# Editing a minibinder against a Methanoplanus BRAMP domain protein

Target, a BRAMP domain protein from Methanoplanus: MGLKAVFLNCTLKYPPDLSETRALIDRAVELFSETGIESEVIRITDYNIKFGRTFDMGGDDEWPGIYEIIRQSDIVVIGSPVSSGVRSSVAQLVIERLYGSYSYDSPESGHNPLYGKVAGVIISGEEDGAYNVAADTLFDLNCLGCIIPPNAGGDKQFYTNLTVGYMVRNLAWMANLLKESRTMQV

Starting binder, 64 residues: MSVKKKLLLVAMSQFNLIIMYLALKQMKRYGSADGEFAEEYKQAKRVFERPQKFEKEINKAFQQ

The predicted pose of the binder on its target:
């Protein structure tokens, strides 16, 4: 059973506009595929996600279905542009809904929504803003239960572009270690 | 490199993340290098830059 990655593309751009965030995600997906890791890419704006702080906001809220895909993954990567010096409103919504997903946690685990997962970020945009987005988002992912290995995302010089390959390798290494440790602890 | 050493590097990188996060908050608090709290801002920026450089060294070691 191989590792599974999910990419949450939090772009504000709609087709036919090109997303720089998606281009970086596609590079990471290609690199994961070379090591046999299956990837799923979710463009968040394709879904009706209600604002809210609980797991299911009712009606036509599509967050519970997206969260189930995330829950089944070993690796979670949030992709965001820099938008006015911060992460996109789409990325902010995803983070808020993730914090609201504690009510879905397994009773026997009692864990954070992303417990046992490995996380990274992919960021496109201006260097100073990219550091801010990376710091905020990786901090939230760690609070949500993820382990953040070295070079788990960022901008072109620290967390993104030139280091996407290192991010992928580090994410895969950490995720595999966690999976092997879980099966050996019995 | 041993799994134990790699796990230490992961822990160090997560600590660096916390320091960078706190330094960025201080930079926002003080505004800019040209503003009323320029010296405080510049000091916070130096605190931010050390973990930033250290993270690059952690990554090099992790690749080995």
């Amino acid at each position: 059973m191989g590792l599974k990655a999910v990419f949450l593309n939090c772009t504000l751009k709609y087709p036919p506009d090109l997303s720089e965030t998606r281009a970086l995600i596609d590079r990471a997906v290609e690199l994961f595929s070379e090591t046999g890791i299956e990837s799923e890419v979710i463009r968040i704006t394709d879904y009706n996600i209600k604002f809210g702080r609980t797991f299911d906001m009712g009606g036509d809220d599509e967050w519970p279905g997206i969260y189930e895909i995330i829950r089944q993954s070993d690796i979670v990567v949030i992709g965001s542009p820099v938008s006015s010096g911060v992460r996109s409103s789409v990325a902010q919504l995803v983070i808020e809904r993730l914090y609201g997903s504690y009510s879905y946690d397994s009773p026997e685990s009692g864990h954070n929504p992303l417990y046992g997962k490995v996380a990274g970020v992919i960021i496109s945009g201006e260097e100073d803003g990219a550091y801010n987005v990376a710091a905020d988002t990786l901090f939230d992912l760690n609070c949500l239960g993820c382990i953040i290995p070295p070079n788990a995302g960022g901008d072109k010089q620290f967390y993104t572009n030139l280091t996407v390959g290192y991010m992928v390798r580090n994410l895969a290494w950490m995720a595999n270690l966690l999976k092997e440790s879980r099966t050996m602890q019995v | 490199m041993s799994v134990k050493k790699k796990l230490l590097l992961v822990a160090m990188s997560q600590f660096n993340l916390i320091i960078m996060y706190l330094a960025l908050k201080q930079m926002k608090r003080y505004g800019s290098a040209d503003g009323e709290f320029a010296e405080e801002y510049k000091q916070a920026k130096r605190v931010f830059e050390r973990p930033q450089k250290f993270e690059k060294e952690i990554n090099k070691a992790f690749q080995q």

Two binder helices lie across the target's Ile148–Asn151 loop and the helices carrying its Tyr131 and Trp173. All structures and binding effects here are computed, not measured. Each step edits the parent sequence, meaning the best binder so far.

## The Tyr131 helix and neighbouring loop

Problem: Should F48P, in helix 2, be considered a downgrade from the parent sequence?

Solution: Yes, a large predicted downgrade. Phe48 packs against target Tyr131, whereas the variant has no reliable pose. Proline lacks a backbone NH and probably distorts the helix.

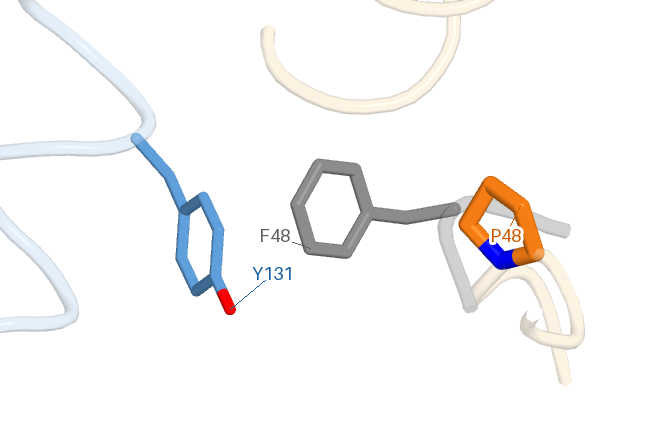
F48P overlaid on the parent's pose near target Tyr131, with the old side chain gray, the new orange and target residues blue. In every panel, a dashed line is a polar contact in that particular model; a bond that most other predictions lack is treated as absent in the text.

Problem: What's the binding verdict on S13Y, in helix 1?

Solution: Unfavorable: weaker predicted binding. Ser13 rests on target Pro150, and with tyrosine the binder cannot be placed confidently. This parent may not accommodate the bulkier ring.

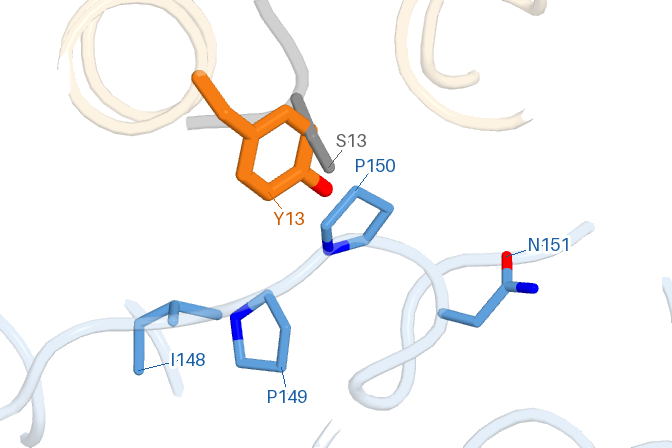
S13Y beside target Ile148, Pro149, Pro150 and Asn151.

Problem: How does Y21H, in helix 1, affect binding?

Solution: Neutral: predicted binding is about the same. Histidine keeps tyrosine's packing on target Asp136 and Phe139 and adds a hydrogen bond to Asp136. Binder Leu24 reaches target Asn132, but binder Gln52 loses its hydrogen bond to target Tyr131. These changes may cancel, and Tyr21 stays.

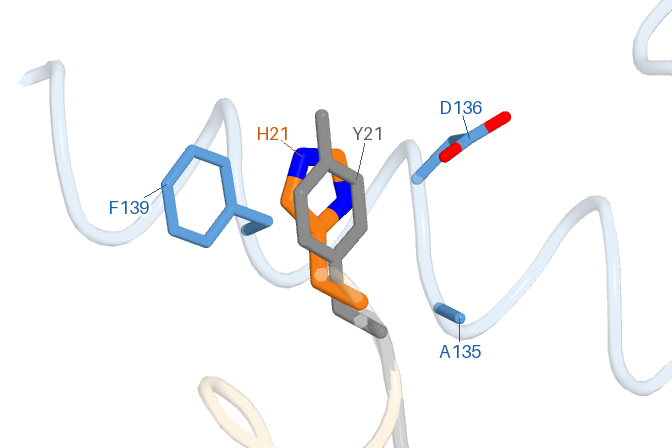
Y21H beside target Ala135, Asp136 and Phe139.

Problem: After M20T, in helix 1, does the binder hold the target more or less avidly?

Solution: More avidly, the prediction suggests. Neither residue touches the target steadily, and binder Gln52 loses its hydrogen bond to target Tyr131, so the contacts do not explain the gain. Thr20 joins the parent sequence.

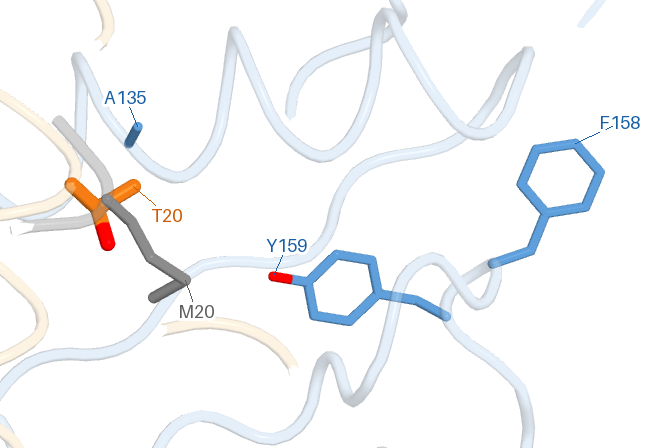
M20T with target Ala135, Phe158 and Tyr159.

## The loop and the Trp173 helix

Problem: Does Q14N, in helix 1, do anything to binding?

Solution: Yes, it is predicted to weaken it. In this parent, Gln14 only grazes target Asn142 and Cys146–Ile148. Asn14 hydrogen-bonds to the Ile148 backbone, while binder Leu17 trades target Ile148 for Ala135. The shorter amide may gain its bond at the expense of hydrophobic packing.

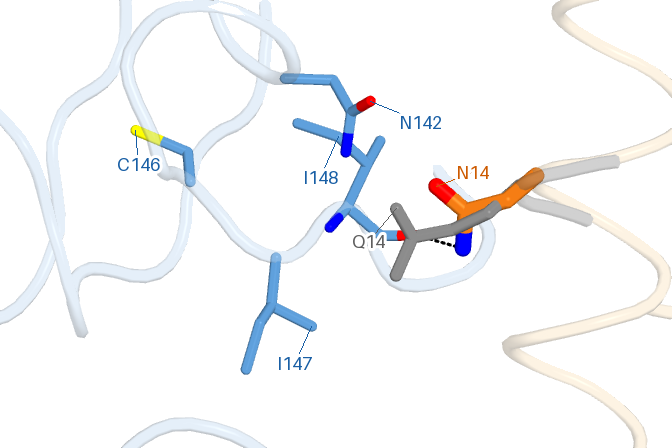
Q14N beside target Asn142, Cys146, Ile147 and Ile148.

Problem: Is L7I, in helix 1, a downgrade?

Solution: No, essentially a lateral move in the prediction. Leucine touches target Met174 and Leu177, isoleucine only Leu177, suggesting that the Met174 contact is dispensable. Leu7 stays.

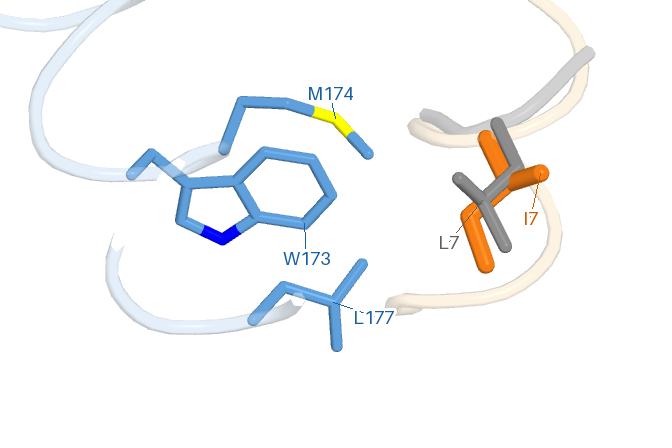
L7I near target Trp173, Met174 and Leu177.

Problem: What's the verdict on F62L, in helix 2?

Solution: Unfavorable: much weaker predicted binding. Phe62 packs against target Pro150, Asn170 and Trp173, and leucine yields no dependable pose. A broad aromatic face probably spans this patch better than a smaller, branched side chain.

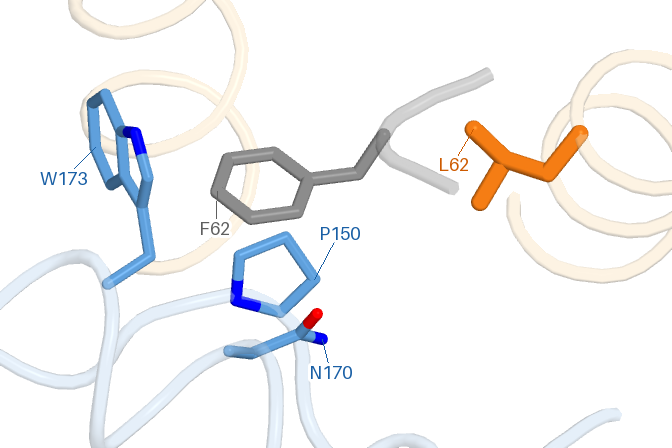
F62L overlaid on the parent's pose, with target Pro150, Asn170 and Trp173.

Problem: What effect does S13Y have on the parent carrying Thr20?

Solution: Favorable: predicted binding improves greatly. Where serine touches only target Pro150, tyrosine covers Ile148, Pro149 and Pro150, and aromatic rings pack well on proline. Binder Glu55 gains a hydrogen bond to target Tyr131, while binder Leu7 loses target Met174.

Only M20T separates this step from the earlier S13Y, so the ring's benefit apparently depends on position 20, perhaps through how helix 1 settles. Tyr13 is carried forward.

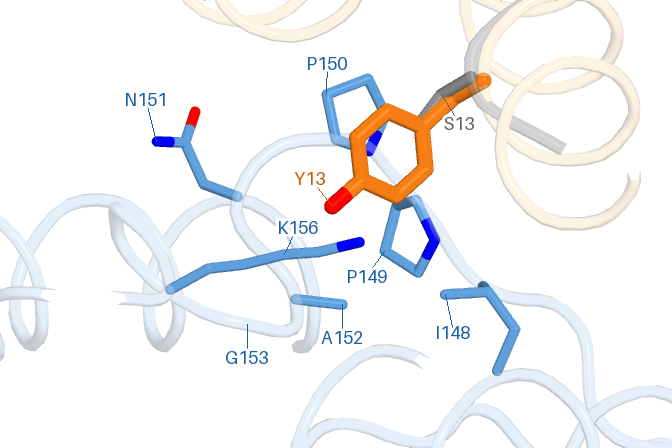
S13Y beside target Ile148–Gly153 and Lys156.

## From Lys156 across the loop to Tyr166

Problem: After Q52K, in helix 2, is binding more or less avid?

Solution: Far less avid, by prediction. Gln52 packs on target Tyr131, whereas lysine merely brushes Tyr131 and Lys156. Lost packing and repulsion between the two lysines could both contribute.

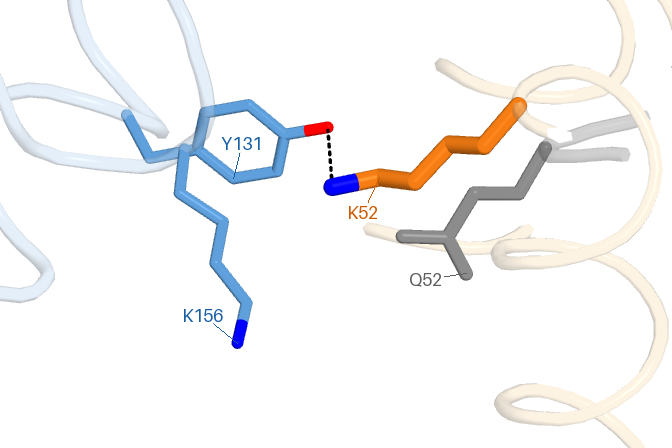
Q52K near target Tyr131 and Lys156, with the old binder overlaid on the new pose.

Problem: Does V10I, in helix 1, change binding at all?

Solution: Yes, it sharply weakens predicted binding. Val10 sits against target Pro149 and Met174, and the variant's placement is uncertain. The space may be too tight for one more carbon.

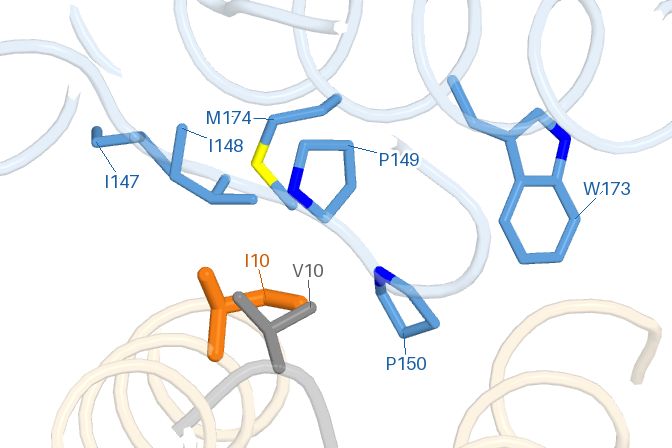
V10I among target Ile147–Pro150, Trp173 and Met174.

Problem: Should Y13I, in helix 1, count as a downgrade?

Solution: Yes, a steep predicted one. Tyrosine's coverage of target Ile148–Pro150 gives way to no trustworthy pose. With Thr20 present, tyrosine beats both serine and isoleucine, suggesting that its flat ring, and perhaps its hydroxyl, matter more than hydrophobicity alone.

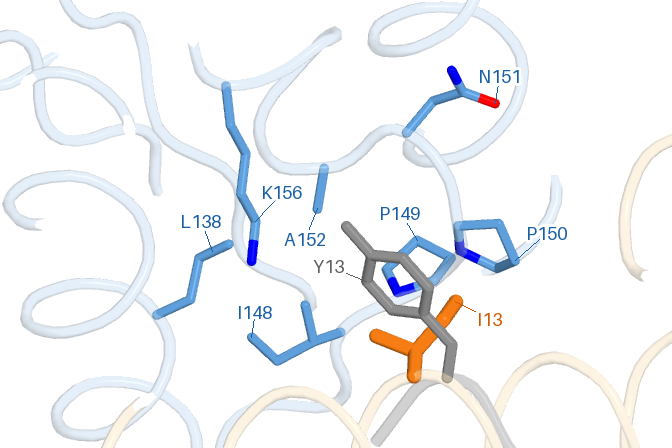
Y13I overlaid on the parent's pose, with target Leu138, Ile148–Ala152 and Lys156.

Problem: What's the verdict on Q63V, at the end of helix 2?

Solution: Unfavorable: far weaker predicted binding. Gln63 lies against target Tyr166, and the valine variant finds no convincing pose. Valine is shorter, nonpolar and less suited to helices, any of which could matter.

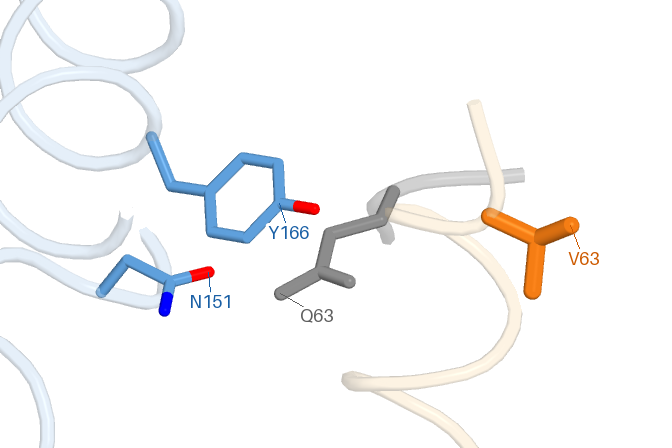
Q63V overlaid on the parent's pose near target Asn151 and Tyr166.

## Helix 2 opposite Tyr131

Problem: How does E55A affect binding?

Solution: Unfavorably: predicted binding suffers badly. Glu55 hydrogen-bonds to target Tyr131 and packs against Lys156, forming a salt bridge. Alanine can make neither polar link, which probably explains why no reliable pose emerges.

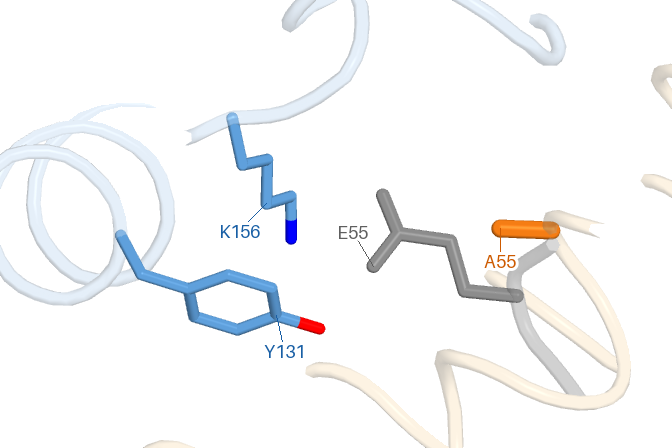
E55A overlaid on the parent's pose near target Tyr131 and Lys156.

Problem: After F48L, does the binder hold on more or less avidly?

Solution: More avidly, according to the prediction. Leucine gives up phenylalanine's packing on target Tyr131 and makes no lasting target contact, while binder Leu7 regains target Met174. The contacts leave the gain largely unexplained, but it suggests that proline's earlier penalty came from the backbone rather than the missing ring. Leu48 enters the parent sequence.

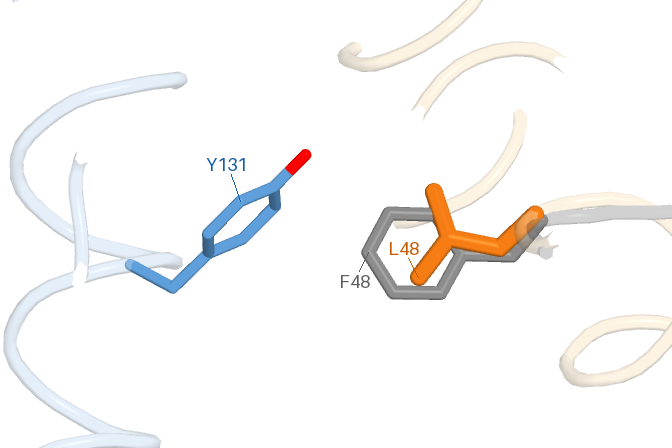
F48L near target Tyr131.

Problem: With Leu48 in place, does Q52K do anything to binding?

Solution: Yes, it greatly weakens predicted binding. Gln52 still packs on target Tyr131, and this time the lysine variant cannot be placed with confidence. Positive charge seems unwelcome here in both backgrounds, so glutamine stays.

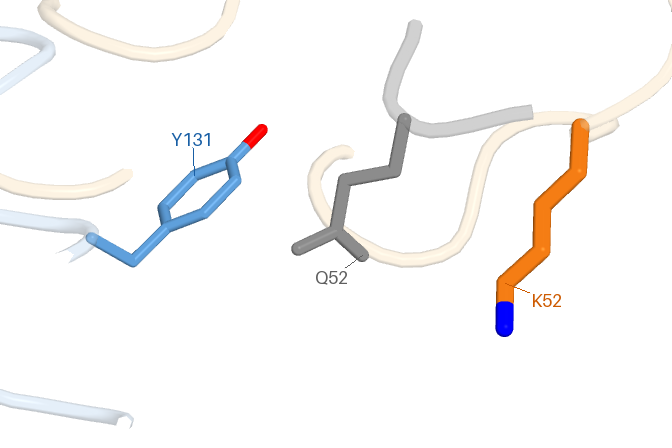
Q52K overlaid on the parent's pose near target Tyr131.

## The whole interface

The best design carries S13Y, M20T and F48L. It has a confidently modelled interface and far better predicted binding than the start.

Final binder: MSVKKKLLLVAMYQFNLIITYLALKQMKRYGSADGEFAEEYKQAKRVLERPQKFEKEINKAFQQ

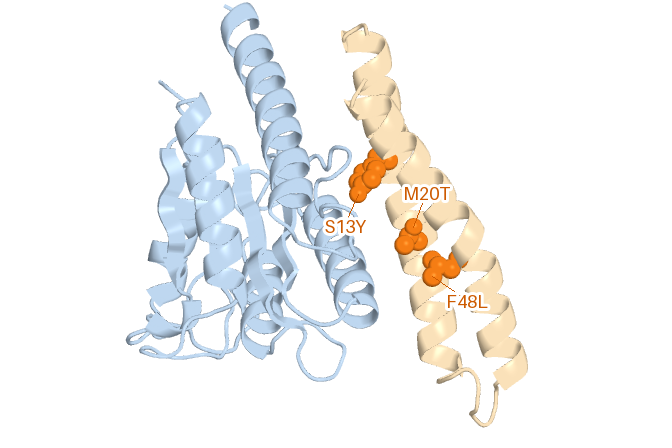
The final complex, with the target pale blue, the binder pale orange and side chains that differ from the start as orange spheres.

The predictions favor close packing around the target's Ile148–Pro150 loop. That means a compact valine at binder position 10, phenylalanine at 62 reaching target Trp173, and glutamine over asparagine at 14. At 13 they favor tyrosine, which in the final model also hydrogen-bonds to target Lys156, but its benefit appears only alongside Thr20, which now packs on target Tyr131.

Helix 2 does best with polar partners for the target: Glu55 linking Tyr131 and Lys156, Gln52 against Tyr131, and Gln63 against Tyr166. Leucine is preferred at binder position 48, while 7 tolerates leucine or isoleucine and 21 tyrosine or histidine.

The predictions argue against proline at binder position 48, lysine at 52, isoleucine at 10 or 13, and shortening the side chains at 14, 55, 62 or 63.